Biochemist: A phenylalanine is the lone aromatic residue in the loops forming this site on our target, an enamine/imine deaminase.

The target sequence: MKPISTKNAPAAVGPYSQAVLVKDTLYVSGQIPFVPETMTLVSDSIKDQTRQSLNNILAIVEEAGMKKENIIKCGVFMQDLGMFKDMNEVYAEFFGNHKPARFAVEVRRLPLDVLVEIDAIVVK

The starting binder, a nanobody: EVQLVESGGGLVQPGGSLTLSCAASGFTSSILMTAWYRQAPGKKRELVAGIDTDGYPIYMDSVKGRFTISRDNAKNSVYLQMNSLRAEDTAVYYCATYKRTYRGGRRGPKLLWGQGTLVTVSS

Backbone model:
Amino acid sequence: MKPISTKNAPAAVGPYSQAVLVKDTLYVSGQIPFVPETMTLVSDSIKDQTRQSLNNILAIVEEAGMKKENIIKCGVFMQDLGMFKDMNEVYAEFFGNHKPARFAVEVRRLPLDVLVEIDAIVVK
Amino acid sequence: EVQLVESGGGLVQPGGSLTLSCAASGFTSSILMTAWYRQAPGKKRELVAGIDTDGYPIYMDSVKGRFTISRDNAKNSVYLQMNSLRAEDTAVYYCATYKRTYRGGRRGPKLLWGQGTLVTVSS
């Protein structure tokens, strides 16, 4: 397996990789909505947080030589499903006509009480 | 309400050491993580190191092996031991906390900043 790392996504600051590549499959770690340059939360807006997490995933996907259309599954972990409509609006805008498999769930707690964390499985 | 007080900044020669302190007061049970950021002249503020409530430390590569972050729960304090200081470590260092906030509005965590403490590494 091959670790993937890019400066265009938040640095891995613990015992994990931003992603690992096994053959044609990329497993992307859950992305909280940190701005890579500053390593701070983008904002307190669910829309901004969703967009940032997806952009962080895309930066990692592109570092692995893959495209947005290669994302086959996303996991969406939310602090509160009451924000689902706003999250989903940004998600739909991000993917356009591409429709990966997905789950969306409400969780008891996310790192640093962020509103959303998103992971991905990517196949070339 | 959480309040942060930083101390320990100063002038030091290259190769020297400083210990920065961040004392927290108020409702400190709401703190999820305490981190040190720094801002050099003309640069964006950047993460240096952080520590969660369980004492698990994180370090950016630029300081790994030279800086050590630690916490003293009895004093509600977080420390940054800075060793082998270099000119490029010159910056204002800020203590920051990510704090849990309860609200019906589902807002994200609140990042609280200290006032900053200047570290100058110069001969």

Structural biologist: Every structure and verdict here comes from computed predictions, with no affinity measured. Numbering runs sequentially along each chain, without an antibody scheme. Each variant edits the baseline, the best binder so far.

Biochemist: Any binding penalty from tyrosine 98 to serine?

Structural biologist: Yes, a predicted penalty. In CDR3, Tyr98 rests against target Phe34 and Leu112 and hydrogen-bonds to the Leu41 backbone. Serine leaves no reliable pose, probably because it lacks the ring's bulk and reach.

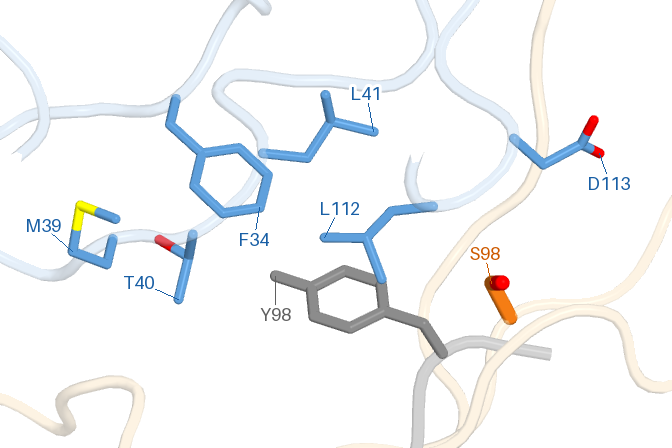
Tyrosine 98 (gray) to serine (orange), with target residues including Phe34, Leu41 and Leu112 in blue. Each close-up shows one of several predicted models, with close polar atoms joined by dashes; some don't hold up in repeat predictions, and the text doesn't count them.

Biochemist: What does isoleucine 58 to valine do to affinity?

Structural biologist: Nothing meaningful in the prediction. Either side chain at this CDR2 position meets target Val13, and binder Tyr56 now touches target Pro15. The baseline keeps isoleucine.

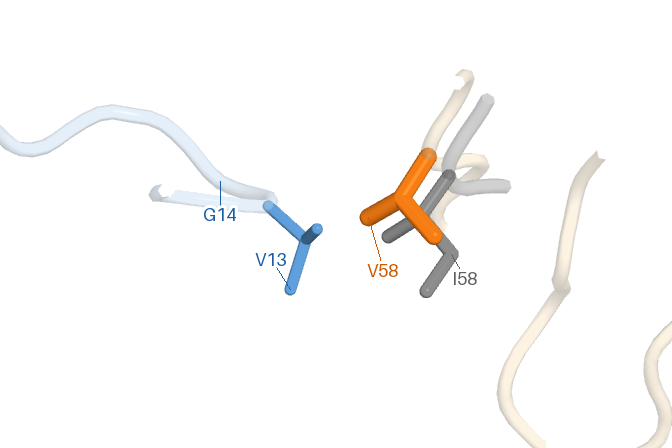
Isoleucine 58 to valine, beside target Val13 and Gly14.

Biochemist: Say whether tyrosine 98 to serine with arginine 106 to histidine raises binding.

Structural biologist: It doesn't; predicted binding falls sharply, and placement becomes uncertain. CDR3's Arg106 normally forms a salt bridge with target Asp80 and lies against Met83. Serine alone costs less, so the shorter, mostly neutral histidine probably adds harm.

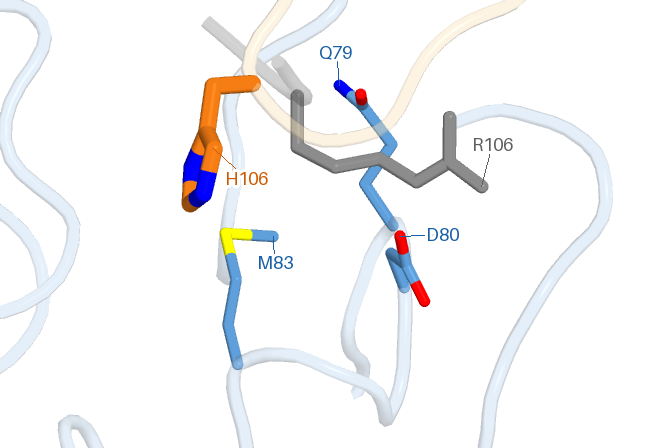
Arginine 106 to histidine, overlaid on the earlier pose near target Asp80 and Met83.

Biochemist: Does arginine 100 to aspartate weaken or strengthen binding?

Structural biologist: It greatly weakens predicted binding, with no dependable pose. Arg100 in CDR3 pairs with target Asp113, despite the target's nearby Arg109. Aspartate presumably turns that pairing into repulsion.

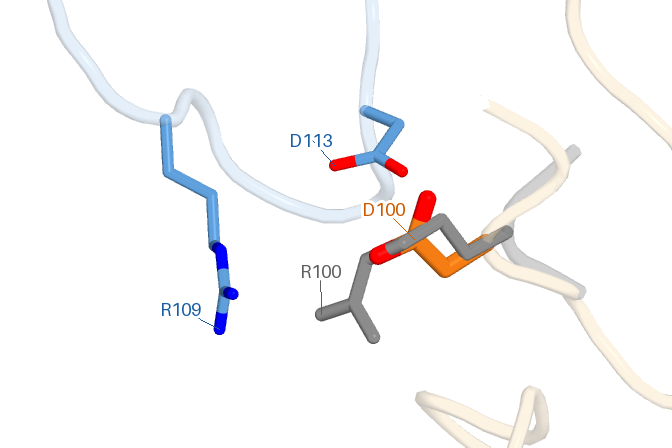
Arginine 100 to aspartate, overlaid on the earlier pose near target Arg109 and Asp113.

Biochemist: Do leucine 32 to aspartate, tyrosine 98 to threonine, glycine 108 to aspartate and proline 109 to leucine together strengthen binding?

Structural biologist: No, modelled binding gets far weaker. Binder Leu32, Tyr98 and Pro109 ordinarily surround target Leu112, while Gly108 grazes target Asp113. That hydrophobic cluster may be disrupted, but the pose is unresolved and no single edit can be blamed.

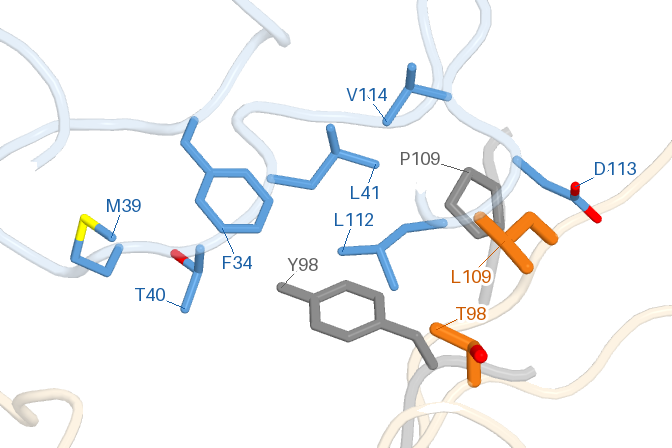
Proline 109 to leucine and tyrosine 98 to threonine, overlaid on the earlier pose near target Leu41 and Leu112.

Biochemist: Assess whether proline 109 to histidine damages binding.

Structural biologist: It does; predicted binding suffers. CDR3's Pro109 nestles against target Leu41, Leu112 and Asp113. Histidine yields no convincing pose, perhaps being too bulky and polar there.

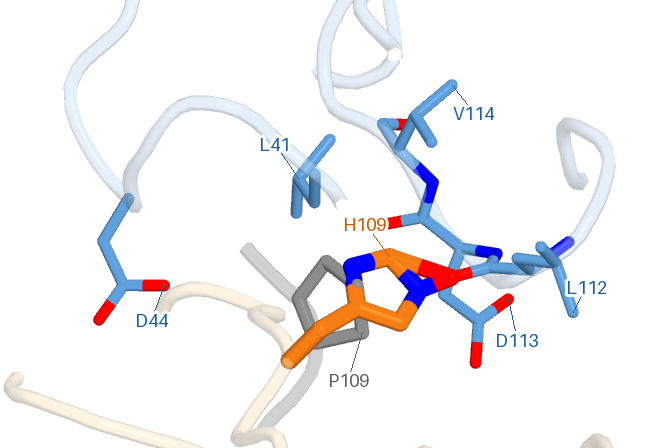
Proline 109 to histidine, near target Leu41, Leu112 and Asp113.

Biochemist: Any binding penalty from proline 109 to alanine?

Structural biologist: None; it's a predicted bonus, and this becomes the baseline. Alanine only brushes proline's partners and target Asp44, while binder Arg107 gains a hydrogen bond to target Gln79. A small, less rigid residue may let the loop resettle.

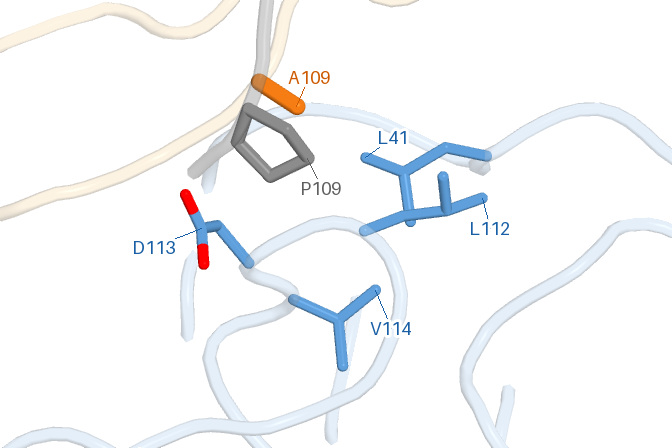
Proline 109 to alanine, near target Leu41, Leu112 and Asp113.

Biochemist: What do tyrosine 98 to glutamine and arginine 106 to tyrosine do to affinity?

Structural biologist: They lower predicted affinity steeply, leaving the pose in doubt. The ring against target Phe34 and the charge facing Asp80 disappear together, so their effects can't be separated.

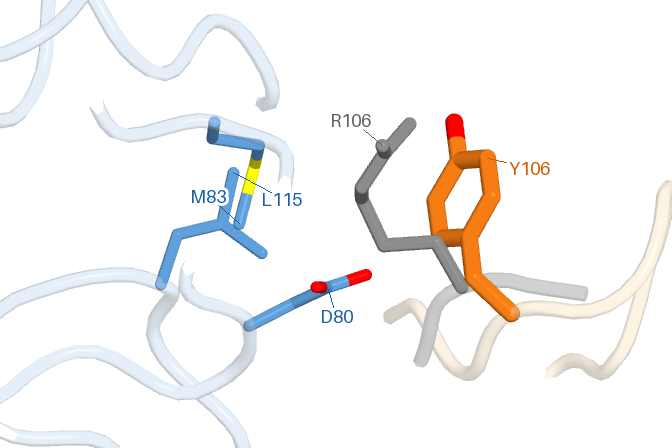
Arginine 106 to tyrosine, overlaid on the earlier pose near target Asp80 and Met83.

Biochemist: Say whether arginine 103 to tyrosine raises binding.

Structural biologist: It doesn't; it lowers predicted binding. Arg103 in CDR3 forms a salt bridge with target Asp44, whereas tyrosine finds no lasting contact. The missing charge is the likely cause.

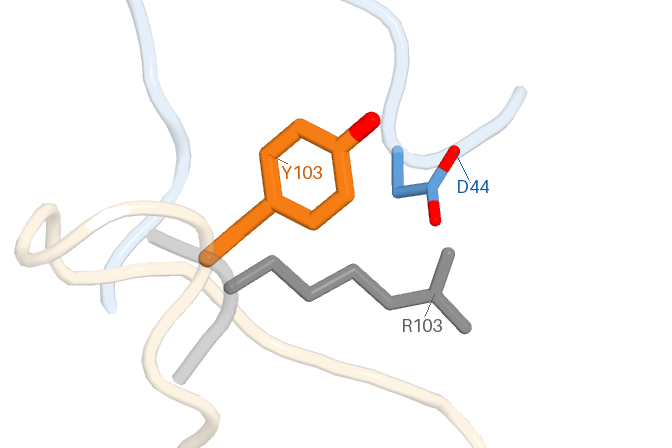
Arginine 103 to tyrosine, near target Asp44.

Biochemist: Does lysine 99 to tyrosine weaken or strengthen binding?

Structural biologist: Neither; computed binding is steady. This CDR3 position makes no consistent target contact either way, and the baseline keeps lysine.

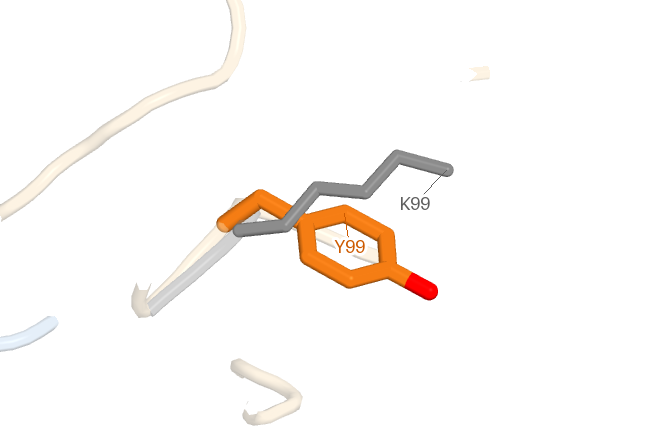
Lysine 99 to tyrosine, with no target residue close enough to draw.

Biochemist: Does tyrosine 98 to serine with arginine 106 to aspartate strengthen binding?

Structural biologist: No, predicted binding gets much weaker, without a trustworthy pose. Plausibly, losing the ring against target Phe34 is compounded by placing an acid beside Asp80.

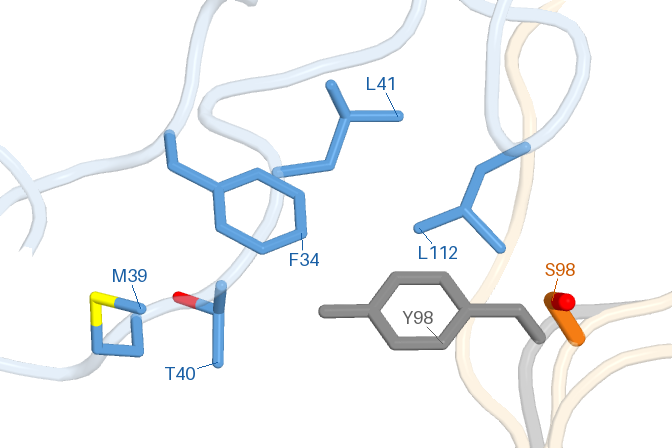
Tyrosine 98 to serine, overlaid on the earlier pose near target Phe34, Leu41 and Leu112.

Biochemist: Assess whether tyrosine 98 to arginine damages binding.

Structural biologist: It does; modelled binding suffers badly, and no clear pose emerges. Length apparently cannot replace the ring, and a charge seems ill suited to the target's hydrophobic Phe34 and Leu112.

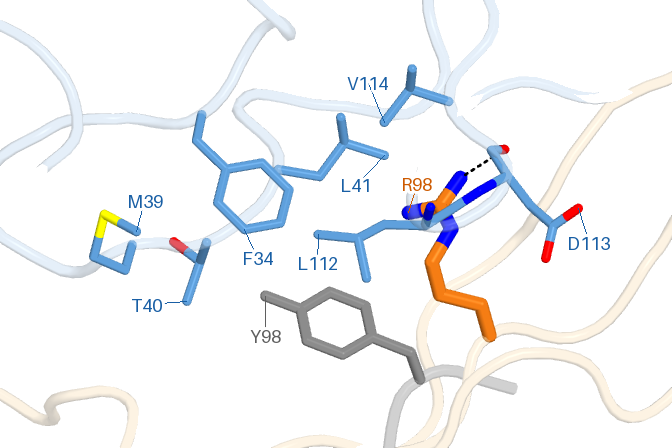
Tyrosine 98 to arginine, near target Phe34, Leu41 and Leu112.

Biochemist: Any binding penalty from arginine 106 to glutamate?

Structural biologist: Yes, a large predicted penalty, with placement uncertain. Where arginine attracts target Asp80, glutamate probably repels it.

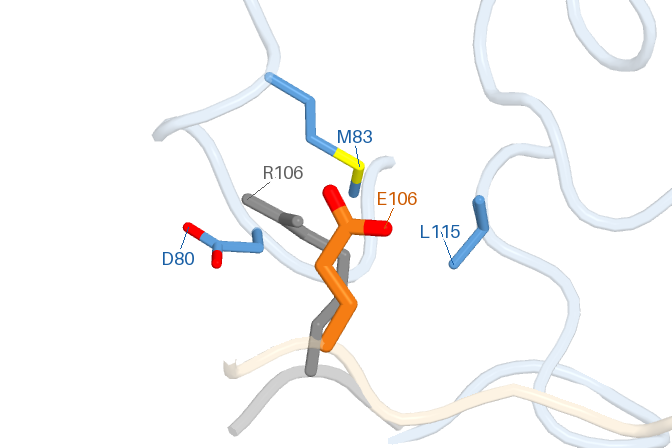
Arginine 106 to glutamate, overlaid on the earlier pose near target Asp80 and Met83.

Biochemist: What do leucine 32 to methionine and alanine 109 to proline do to affinity?

Structural biologist: They raise predicted affinity, and both enter the baseline. Met32 in CDR1 keeps leucine's contacts with target Leu112 and Asp113, and Pro109 sits against target Leu41 and Asp113. CDR3 also changes partners: Thr101 bonds through its backbone to target Asp113, Arg107 releases target Gln79 and Arg108, and binder Arg107 and Gly108 replace Arg103 at target Asp44. Only Met32 now differs from the start, which suggests its flexible side chain drives the gain.

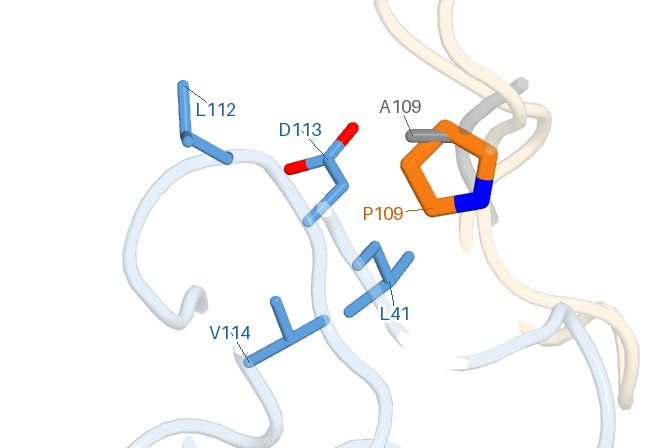
Alanine 109 to proline, near target Leu41, Leu112 and Asp113.

Biochemist: Say whether arginine 100 to tyrosine raises binding.

Structural biologist: It doesn't; predicted binding drops heavily, with no settled pose. Since neutral and acidic replacements both fare badly, the salt bridge to target Asp113 looks important.

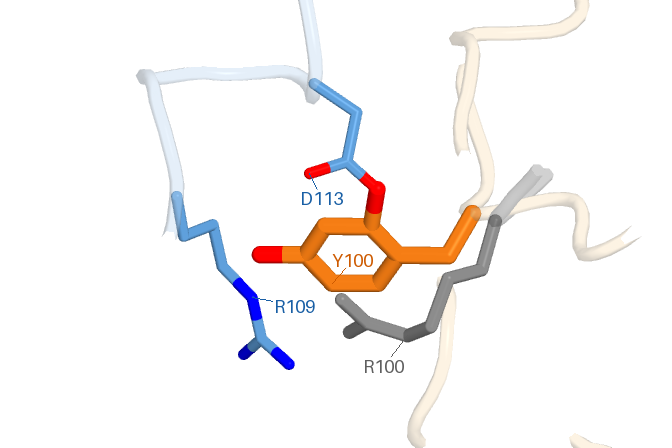
Arginine 100 to tyrosine, near target Arg109 and Asp113.

Biochemist: Does methionine 33 to tryptophan weaken or strengthen binding?

Structural biologist: It strengthens predicted binding and joins the baseline. In CDR1, Met33 touches only target Leu112. Tryptophan also reaches Val13, Phe34 and Met39 and hydrogen-bonds to the Met39 backbone, apparently filling a hydrophobic hollow. Binder Tyr37 shifts its hydrogen bond from target Met39 to Thr38, and binder Asp52 meets target Val13, although Met32 and Tyr98 lose touch with target Asp113 and Leu112, respectively.

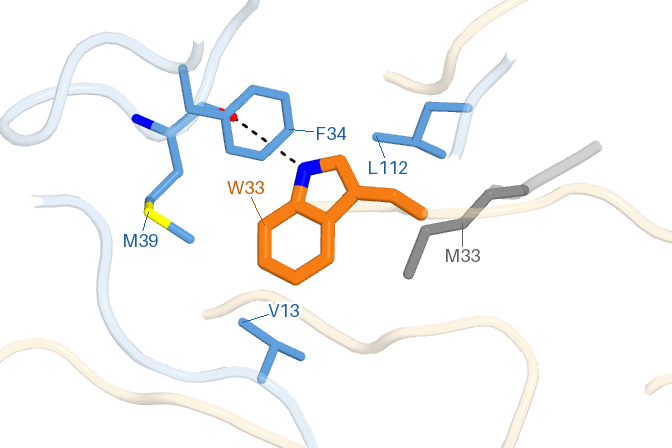
Methionine 33 to tryptophan, among target Val13, Phe34, Met39 and Leu112.

Biochemist: Does tryptophan 33 to tyrosine strengthen binding?

Structural biologist: No, computed binding stays about the same, so tryptophan remains. Tyrosine loses target Met39 but still covers Val13, Phe34 and Leu112, suggesting aromatic packing matters more than the hydrogen bond.

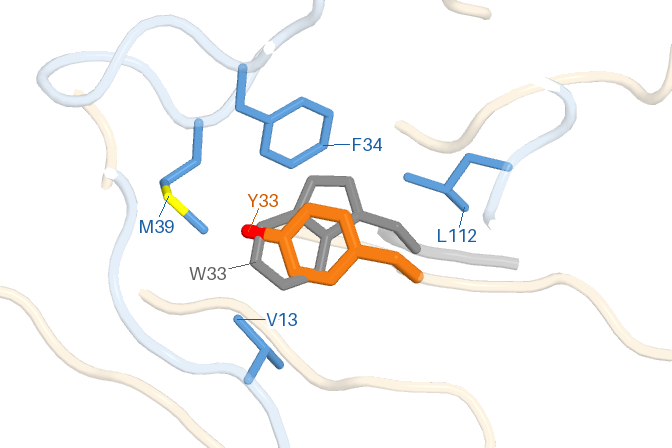
Tryptophan 33 to tyrosine, among target Val13, Phe34, Met39 and Leu112.

Biochemist: Assess whether aspartate 54 to serine, lysine 99 to tyrosine, arginine 106 to leucine and glycine 108 to aspartate together damage binding.

Structural biologist: They don't; predicted binding improves, and all are kept. Ser54 in CDR2 and Tyr99 make no persistent target contact. Leu106 gives up the salt bridge but lies against target Gln79, Asp80 and Met83. Asp108 trades glycine's backbone hydrogen bond with target Asp44 for a like-charge approach, and binder Arg103 takes that acid back from Arg107. Tyr98 regains target Leu112, and Arg107's backbone bonds to target Gln79. These mixed changes don't clearly explain the gain or single out an edit.

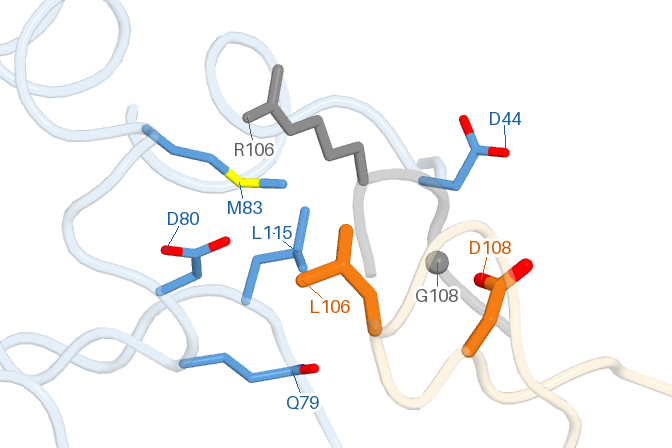
Arginine 106 to leucine and glycine 108 to aspartate near target Asp44, Asp80 and Met83, with the old binder overlaid on the new pose.

Biochemist: Which design comes out best overall?

Structural biologist: That last variant, predicted to bind far better than the start, with a confidently modelled interface. It carries Met32, Trp33, Ser54, Tyr99, Leu106 and Asp108.

Its sequence: EVQLVESGGGLVQPGGSLTLSCAASGFTSSIMWTAWYRQAPGKKRELVAGIDTSGYPIYMDSVKGRFTISRDNAKNSVYLQMNSLRAEDTAVYYCATYYRTYRGGLRDPKLLWGQGTLVTVSS

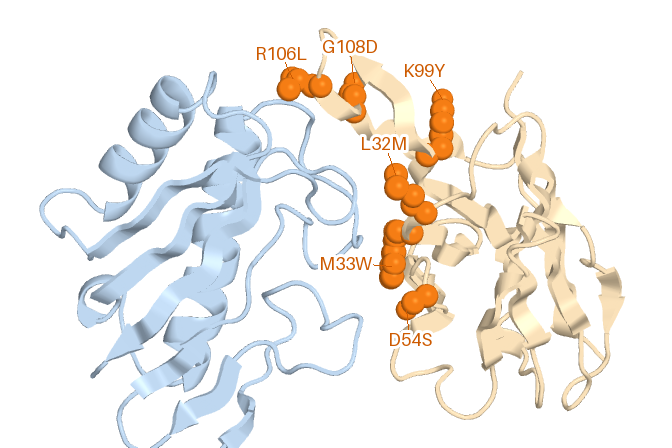
The final complex, with the target pale blue, the binder pale orange and side chains differing from the start as orange spheres.

Biochemist: So what does this target want from a binder?

Structural biologist: The predictions favor aromatic rings against target Phe34 and Leu112: tryptophan or tyrosine at binder position 33 and tyrosine at 98, with methionine alongside at 32. They favor arginine at 100 and 103, facing target Asp113 and Asp44, and a compact proline or alanine at 109. Position 106 accepts arginine or, at least with its accompanying edits, leucine. They argue against acids at 100 or 106, tyrosine at 100 or 103, histidine at 109, and giving up the ring at 98.